Editing an antibody Fv against very short patch repair endonuclease

Target, the bacterial very short patch repair endonuclease: MEGNFLDMISKKQRSHIMSSIKGKNTKPEIIVRSFLHRQGLRFRLHSKNLPGQPDLVFRKYNAVVFVNGCFWHGHNEPLCKNSHIPKTNFEYWWNKIERNKSRDKQNIEILKQLGWRVFMIWECELKNHCFLLKLLASIKSE

Starting Fv: VH: QVQLVQSGAEVKKPGASVKVSCKASGYNFLDHEMVWVRQAPGQGLEWMGDLYLILGVVFYSENFKGRVTMTRDTSTSTVYMELSSLRSEDTAVYYCARFDWDRNSLYHWGQGTLVTVSS VL: DIQMTQSPSSLSASVGDRVTITCQASQDTDDDLSWYQQKPGKAPKLLIYYANRLDDGVPSRFSGSGSGQDYTLTISSLQPEDFATYYCLQTNAKPQTFGQGTKLEIK

The predicted pose of the binder on its target:
Amino acid sequence: MEGNFLDMISKKQRSHIMSSIKGKNTKPEIIVRSFLHRQGLRFRLHSKNLPGQPDLVFRKYNAVVFVNGCFWHGHNEPLCKNSHIPKTNFEYWWNKIERNKSRDKQNIEILKQLGWRVFMIWECELKNHCFLLKLLASIKSE
Amino acid sequence: QVQLVQSGAEVKKPGASVKVSCKASGYNFLDHEMVWVRQAPGQGLEWMGDLYLILGVVFYSENFKGRVTMTRDTSTSTVYMELSSLRSEDTAVYYCARFDWDRNSLYHWGQGTLVTVSS
Amino acid sequence: DIQMTQSPSSLSASVGDRVTITCQASQDTDDDLSWYQQKPGKAPKLLIYYANRLDDGVPSRFSGSGSGQDYTLTISSLQPEDFATYYCLQTNAKPQTFGQGTKLEIK
């Protein structure tokens, strides 16, 4: 059964990559929406008028939220297991992720120049309820 | 196409309970909230509560807190509203409606379930 | 709670008339306001969302305007099928609240 071990790791990573490509209405997005909505916040979804099309736009708080997939947006967190780049086609995936990270940085800078407060929450953070509470508090401050 | 199909009309005596069902089809059941709204004869629309399906929690109207329970069955894509200690003023048509995130509004409605409370 | 007051509570009009219905909120609703049409024995139907956005398939004679606390539904030229009860709904704050409704009758 040679290669099965590597194939198993590659298949899990491959499945995660494919789920991260959806882009809209992902399970992480629905969790964040539902949590914030239940807490009394209101927002608009996926504004085409804003750089990077933030997942949530809070006009009352002049804030935007990105709900980031850890792999596709390159979550730079030492404990994040979801951001690991697979060995198979490493240069291809690394280049894609680096382009995404660069685009993300540029979009955030433009949003801040337009006067928006910019927040991010990562898919791996959703397992820890305290990140959702911190996000809520940050949006409501100021 | 999204469809919300509710259970049939019911006649109840004061003090009883009623459980109205709403079966959803045509979309991913957990991706949206379900809202319950009622309307007494000749009266306006009254919000009862929101069921946050992916979280499995509810935000109830204070007017019904303690008498209303909203639940879900994900295996059948069905939500339920149970109203206890019925009074004559609970005679109404009860609607389920799906909250639409893109419109921030109630875009899809069930056909309504008439509940009549009489002695 | 945000209270929604519709005016008028009822109104009579003829086919071809221009009709306006207003909805006033007790607090700013940040354009999280929708308008519904309800015919007897039927569920409400969404007409307008975000104060002024017409839903798919709704005739262009319907329009919404206003912001903040004051909103208006306008029907530019009434048709026979427009005689119904109209409701506004604010979804800006919990609890979400409906206006009391405006019954539009044929004169």

The site centres on a helical stretch of the target from Lys27 to Arg38 and a loop from Arg42 to Leu45, with Arg59 and Lys60 nearby. It mixes hydrophobic side chains with many basic ones. At the start, VH covers the helix and VL meets the loop.

Binder residues are labelled VH or VL and numbered sequentially along each chain. All structures and binding outcomes here are computer predictions rather than measurements. Each candidate is built on, and compared with, the best design so far, called the parent sequence.

Predicted affinity after VH Leu55→His with VL Tyr50→Lys is greatly reduced. In the parent sequence, the leucine rests against target Ser34 and Phe35, and the tyrosine against target Arg44. The candidate has no reliable bound structure. Histidine makes a nonpolar contact more polar, and lysine may be repelled by the arginine, but the two effects cannot be separated.

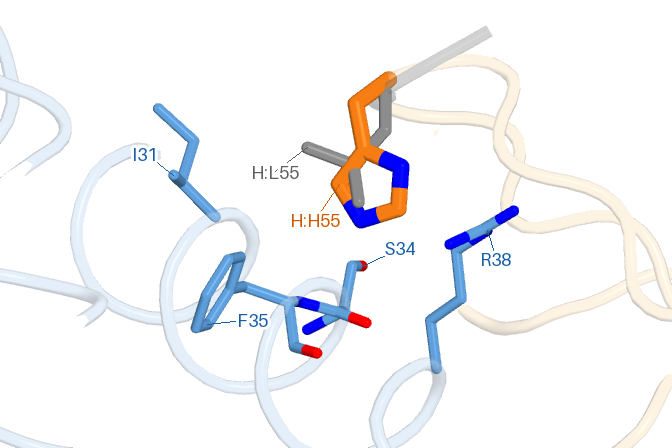
VH Leu55→His overlaid on the parent pose, with the old side chain gray, the new one orange, and target Ile31, Ser34, Phe35 and Arg38 blue. Only one of the repeated predictions is pictured each time, with dashes for its possible hydrogen bonds; some don't hold up in repeat predictions, and the text doesn't count them.

For the VH Tyr52→Gln candidate, computed affinity declines sharply. This CDR-H2 tyrosine lies across target Ser34, His37 and Arg38 and hydrogen-bonds to His37. With glutamine, the Fv cannot be placed with confidence. Glutamine can still form hydrogen bonds, so the ring's shape and reach probably matter.

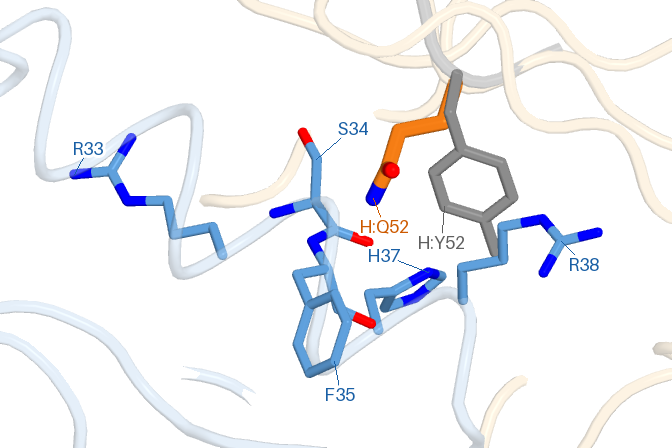
VH Tyr52→Gln overlaid on the parent pose beside target Ser34, His37 and Arg38.

Note on VH Ile54→Thr: predicted binding goes down steeply. The isoleucine sits against target Lys27, Ile30 and Ile31, while the candidate's contacts are uncertain. Threonine keeps the branching but is smaller and polar, and likely covers this largely hydrophobic patch poorly.

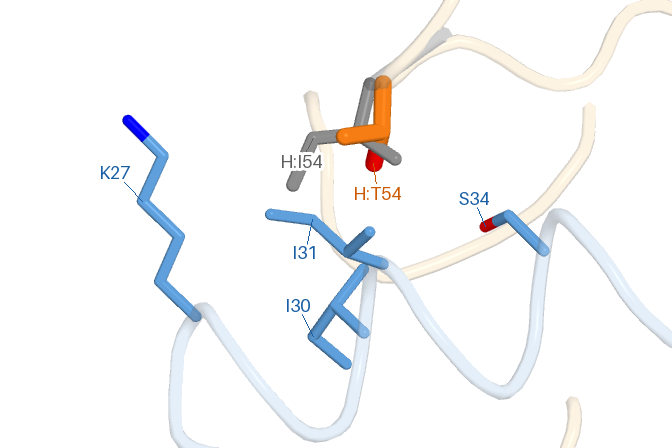
VH Ile54→Thr overlaid on the parent pose beside target Lys27, Ile30 and Ile31.

With VL Asn92→Arg in place, the binder is predicted to underperform the parent sequence. The CDR-L3 asparagine only grazes target Gly40 and Arg42, and no dependable pose emerges with arginine. There is little contact to lose, so added bulk or positive charge beside a basic surface is the likelier cause.

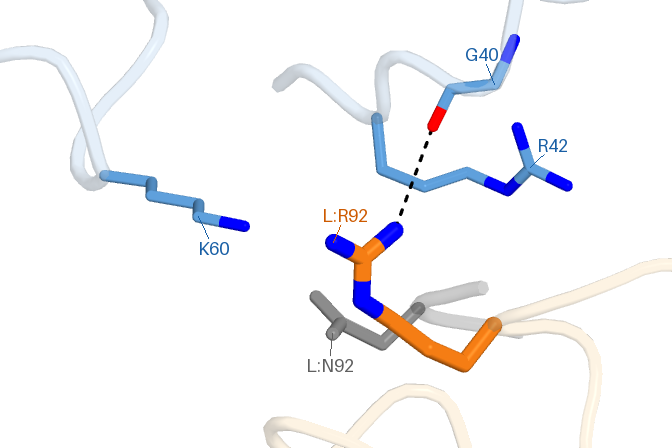
VL Asn92→Arg with target Gly40, Arg42 and Lys60.

The predicted affinity of VH Val58→Ala classes as improved. Both residues hydrogen-bond to target Arg38 through their backbone, so the contacts do not explain the gain. The edit is carried forward into the parent sequence.

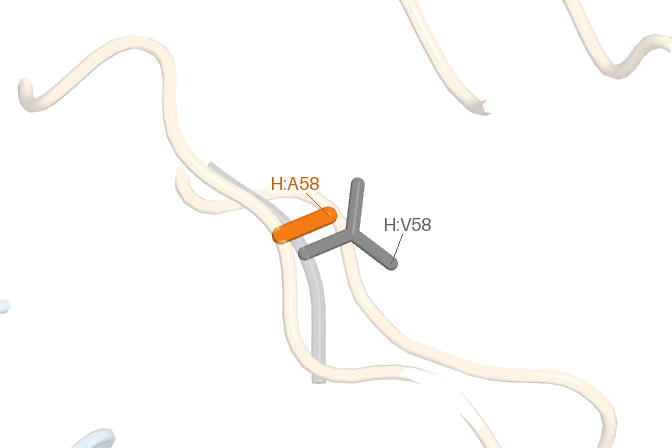
VH Val58→Ala, with no target residue close enough to be drawn.

Modelled affinity after VH Leu55→Phe with VH Phe99→Val is much reduced. In the current parent sequence, the leucine contacts target Ser34 and the CDR-H3 phenylalanine contacts target His37. The candidate's binding mode is unresolved. A larger residue may crowd the helix, or a smaller one may leave the histidine uncovered, and either edit could be responsible.

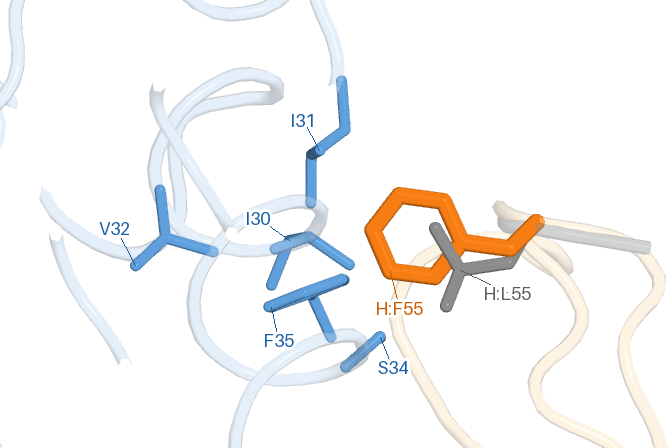
VH Leu55→Phe overlaid on the parent pose beside target Ile31, Ser34 and Phe35.

For the candidate combining VH Tyr52→Trp and VL Asp31→Met, expected affinity declines heavily. The aspartate only brushes target Arg44, whereas the tyrosine is closely engaged with target Ser34, His37 and Arg38. No trustworthy complex results. Tryptophan is aromatic but bulkier and lacks the hydroxyl, which suggests a poor fit, although the VL edit may contribute.

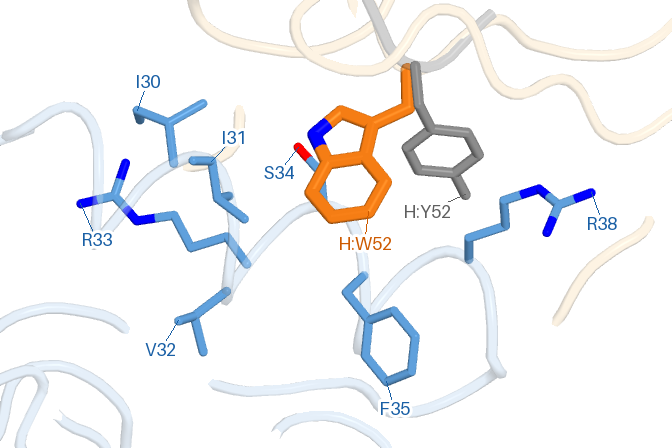
VH Tyr52→Trp overlaid on the parent pose beside target Arg33, Ser34, Phe35 and Arg38.

Note on VH Glu33→Asn with VH Phe99→Thr: computed binding goes far down. Both original residues face target His37, the glutamate only marginally in this parent sequence and the phenylalanine through direct packing. The new contacts cannot be assigned. Two shorter side chains plausibly leave the histidine less enclosed, but neither edit is isolated.

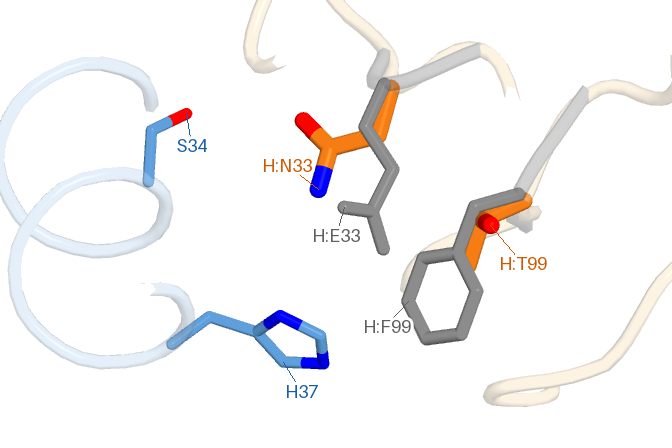
VH Glu33→Asn and VH Phe99→Thr overlaid on the parent pose beside target Ser34 and His37.

With VH Asp102→Glu in place, the binder appears to roughly match the parent sequence in predicted affinity. The extra methylene turns a glancing contact with target Leu45 into packing, without evident benefit. The edit is not kept.

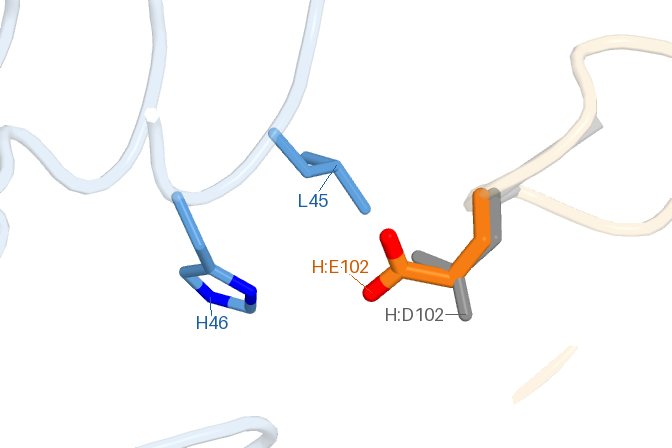
VH Asp102→Glu with target Leu45 and His46.

The computed affinity of VH Val57→Asp classes as improved. Valine simply lies against target Arg38, while aspartate forms a salt bridge with it, and VH Phe59 now packs against the same arginine. Charge pairing probably drives the gain, perhaps helped by that added packing. This candidate becomes the parent sequence.

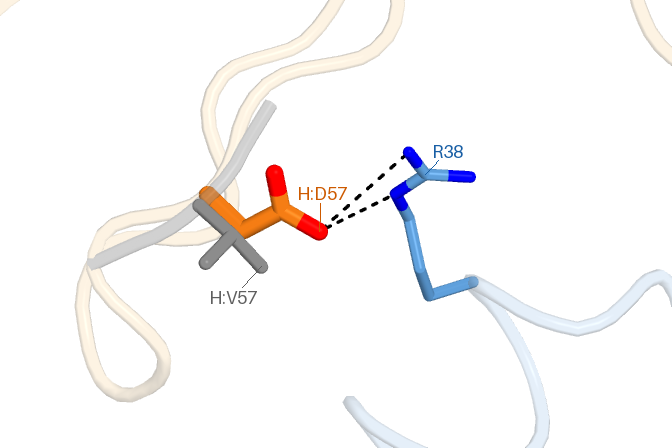
VH Val57→Asp with target Arg38.

Predicted affinity after VH Phe59→Tyr with VL Ala93→Lys is essentially unchanged. Tyrosine leans on target Arg38 as phenylalanine does, and lysine, like alanine, hardly reaches target Arg42. Similar contacts fit the similar outcome, and neither edit is retained.

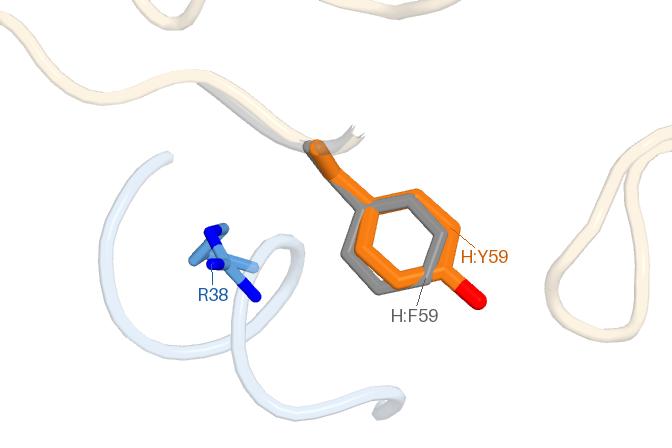
VH Phe59→Tyr with target Arg38.

For the VL Asn92→Asp candidate, modelled affinity holds about steady. A faint contact with target Arg42 gives way to a salt bridge with target Lys60, and VL Asp30 gains a backbone hydrogen bond to target Arg44. This position seems to tolerate an acid better than an arginine, though the cost of taking charged groups out of water may offset the new bonds. The parent sequence stays as it is.

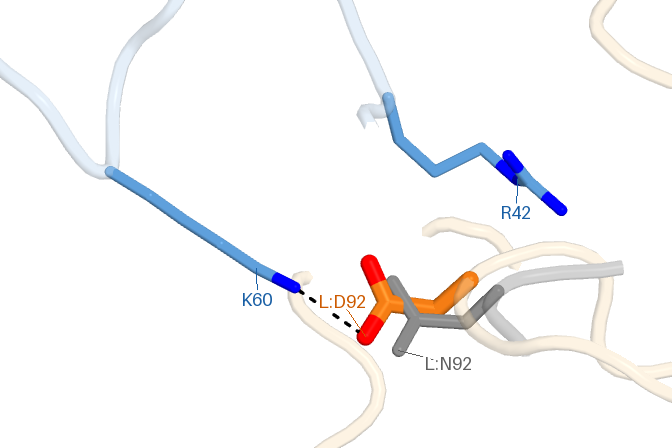
VL Asn92→Asp with target Arg42 and Lys60.

Note on VH Tyr52→Asn: expected binding goes down sharply. The ring that spans target Ser34, His37 and Arg38 is removed, along with its hydroxyl, and the Fv's placement becomes uncertain. As with glutamine, an amide seems unable to supply the tyrosine's combination of packing and hydrogen bonding.

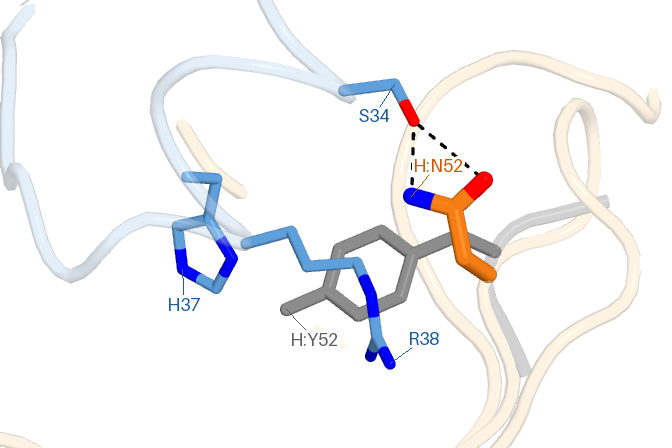
VH Tyr52→Asn with target Ser34, His37 and Arg38.

With VH Phe59→Arg in place, the candidate is predicted to bind less well than the parent sequence. The new side chain still contacts target Arg38, but brings a positive charge close to it. Repulsion is a reasonable explanation, since uncharged tyrosine appears tolerated here.

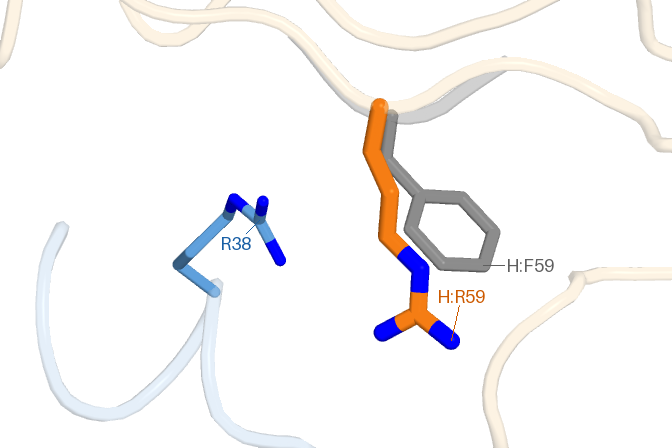
VH Phe59→Arg with target Arg38.

The predicted affinity of VH Tyr52→Asn with VH Asp102→Glu classes as severely compromised. In the parent sequence, the tyrosine holds the helix around target His37 and the aspartate just skims target Leu45. The candidate yields no convincing pose. The asparagine edit alone already causes a large loss, and the glutamate, neutral earlier, does not rescue it.

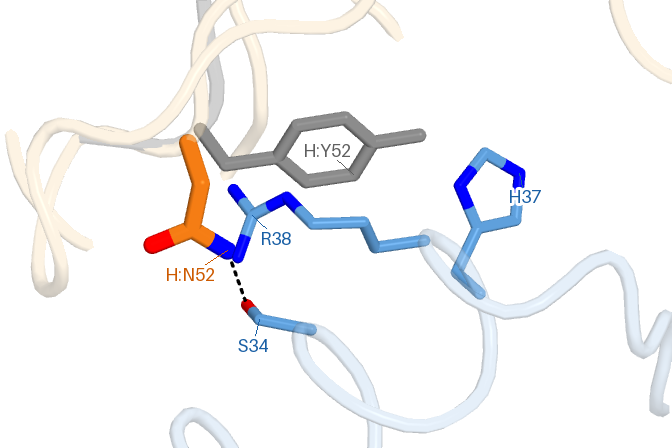
VH Tyr52→Asn beside target Ser34, His37 and Arg38.

Computed affinity after VH Phe59→Met with VL Asp32→Phe is improved. Methionine preserves the packing against target Arg38. In CDR-L1, phenylalanine trades a salt bridge with target Arg44 for broader contact across Arg42, Phe43 and Arg44. Elsewhere, VH Phe99 loses its packing against target His37. Aromatic rings can lie favorably along arginine side chains, which may explain the gain, but the credit belongs to the pair. Both edits are kept.

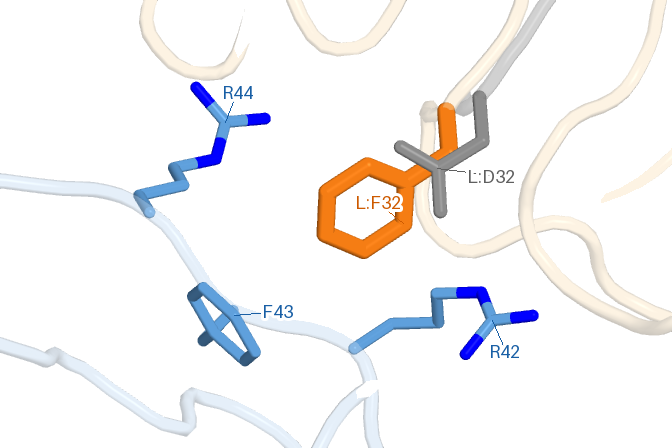
VL Asp32→Phe with target Arg42, Phe43 and Arg44.

This candidate is the best overall. It carries VH Val57→Asp, VH Val58→Ala, VH Phe59→Met and VL Asp32→Phe, has a confidently modelled interface, and is predicted to bind far better than the starting Fv.

Final Fv: VH: QVQLVQSGAEVKKPGASVKVSCKASGYNFLDHEMVWVRQAPGQGLEWMGDLYLILGDAMYSENFKGRVTMTRDTSTSTVYMELSSLRSEDTAVYYCARFDWDRNSLYHWGQGTLVTVSS VL: DIQMTQSPSSLSASVGDRVTITCQASQDTDDFLSWYQQKPGKAPKLLIYYANRLDDGVPSRFSGSGSGQDYTLTISSLQPEDFATYYCLQTNAKPQTFGQGTKLEIK

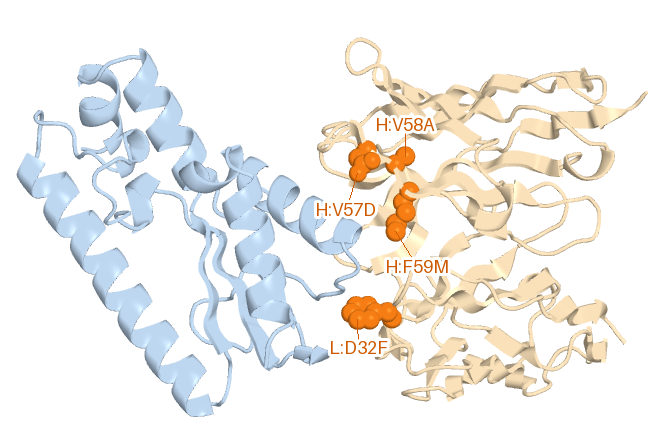
The whole final complex, with the target pale blue, the binder pale orange, and side chains that differ from the start as orange spheres.

The predictions favor a binder that keeps CDR-H2 closely fitted to the target helix. That means tyrosine at VH 52, packing and hydrogen-bonding at target His37, and a hydrophobic isoleucine at VH 54 against target Ile30 and Ile31. VH Leu55, Glu33 and Phe99 and VL Tyr50 are prudent to keep, though the evidence comes only from paired edits. VH Trp101 spans the target's helix and loop, but its replacement is untested.

Around target Arg38, the predictions favor aspartate at VH 57, alanine over valine at VH 58, and an uncharged packing residue at VH 59. Along target Arg42 to Arg44, they favor phenylalanine at VL 32, at least together with VH Met59. They disfavor amides in place of VH Tyr52, a small polar residue at VH 54, and arginine at VH 59 or VL 92, close to the target's own positive charges. Extra contact at VH 102 or VL 92, even a salt bridge, brings no clear predicted gain.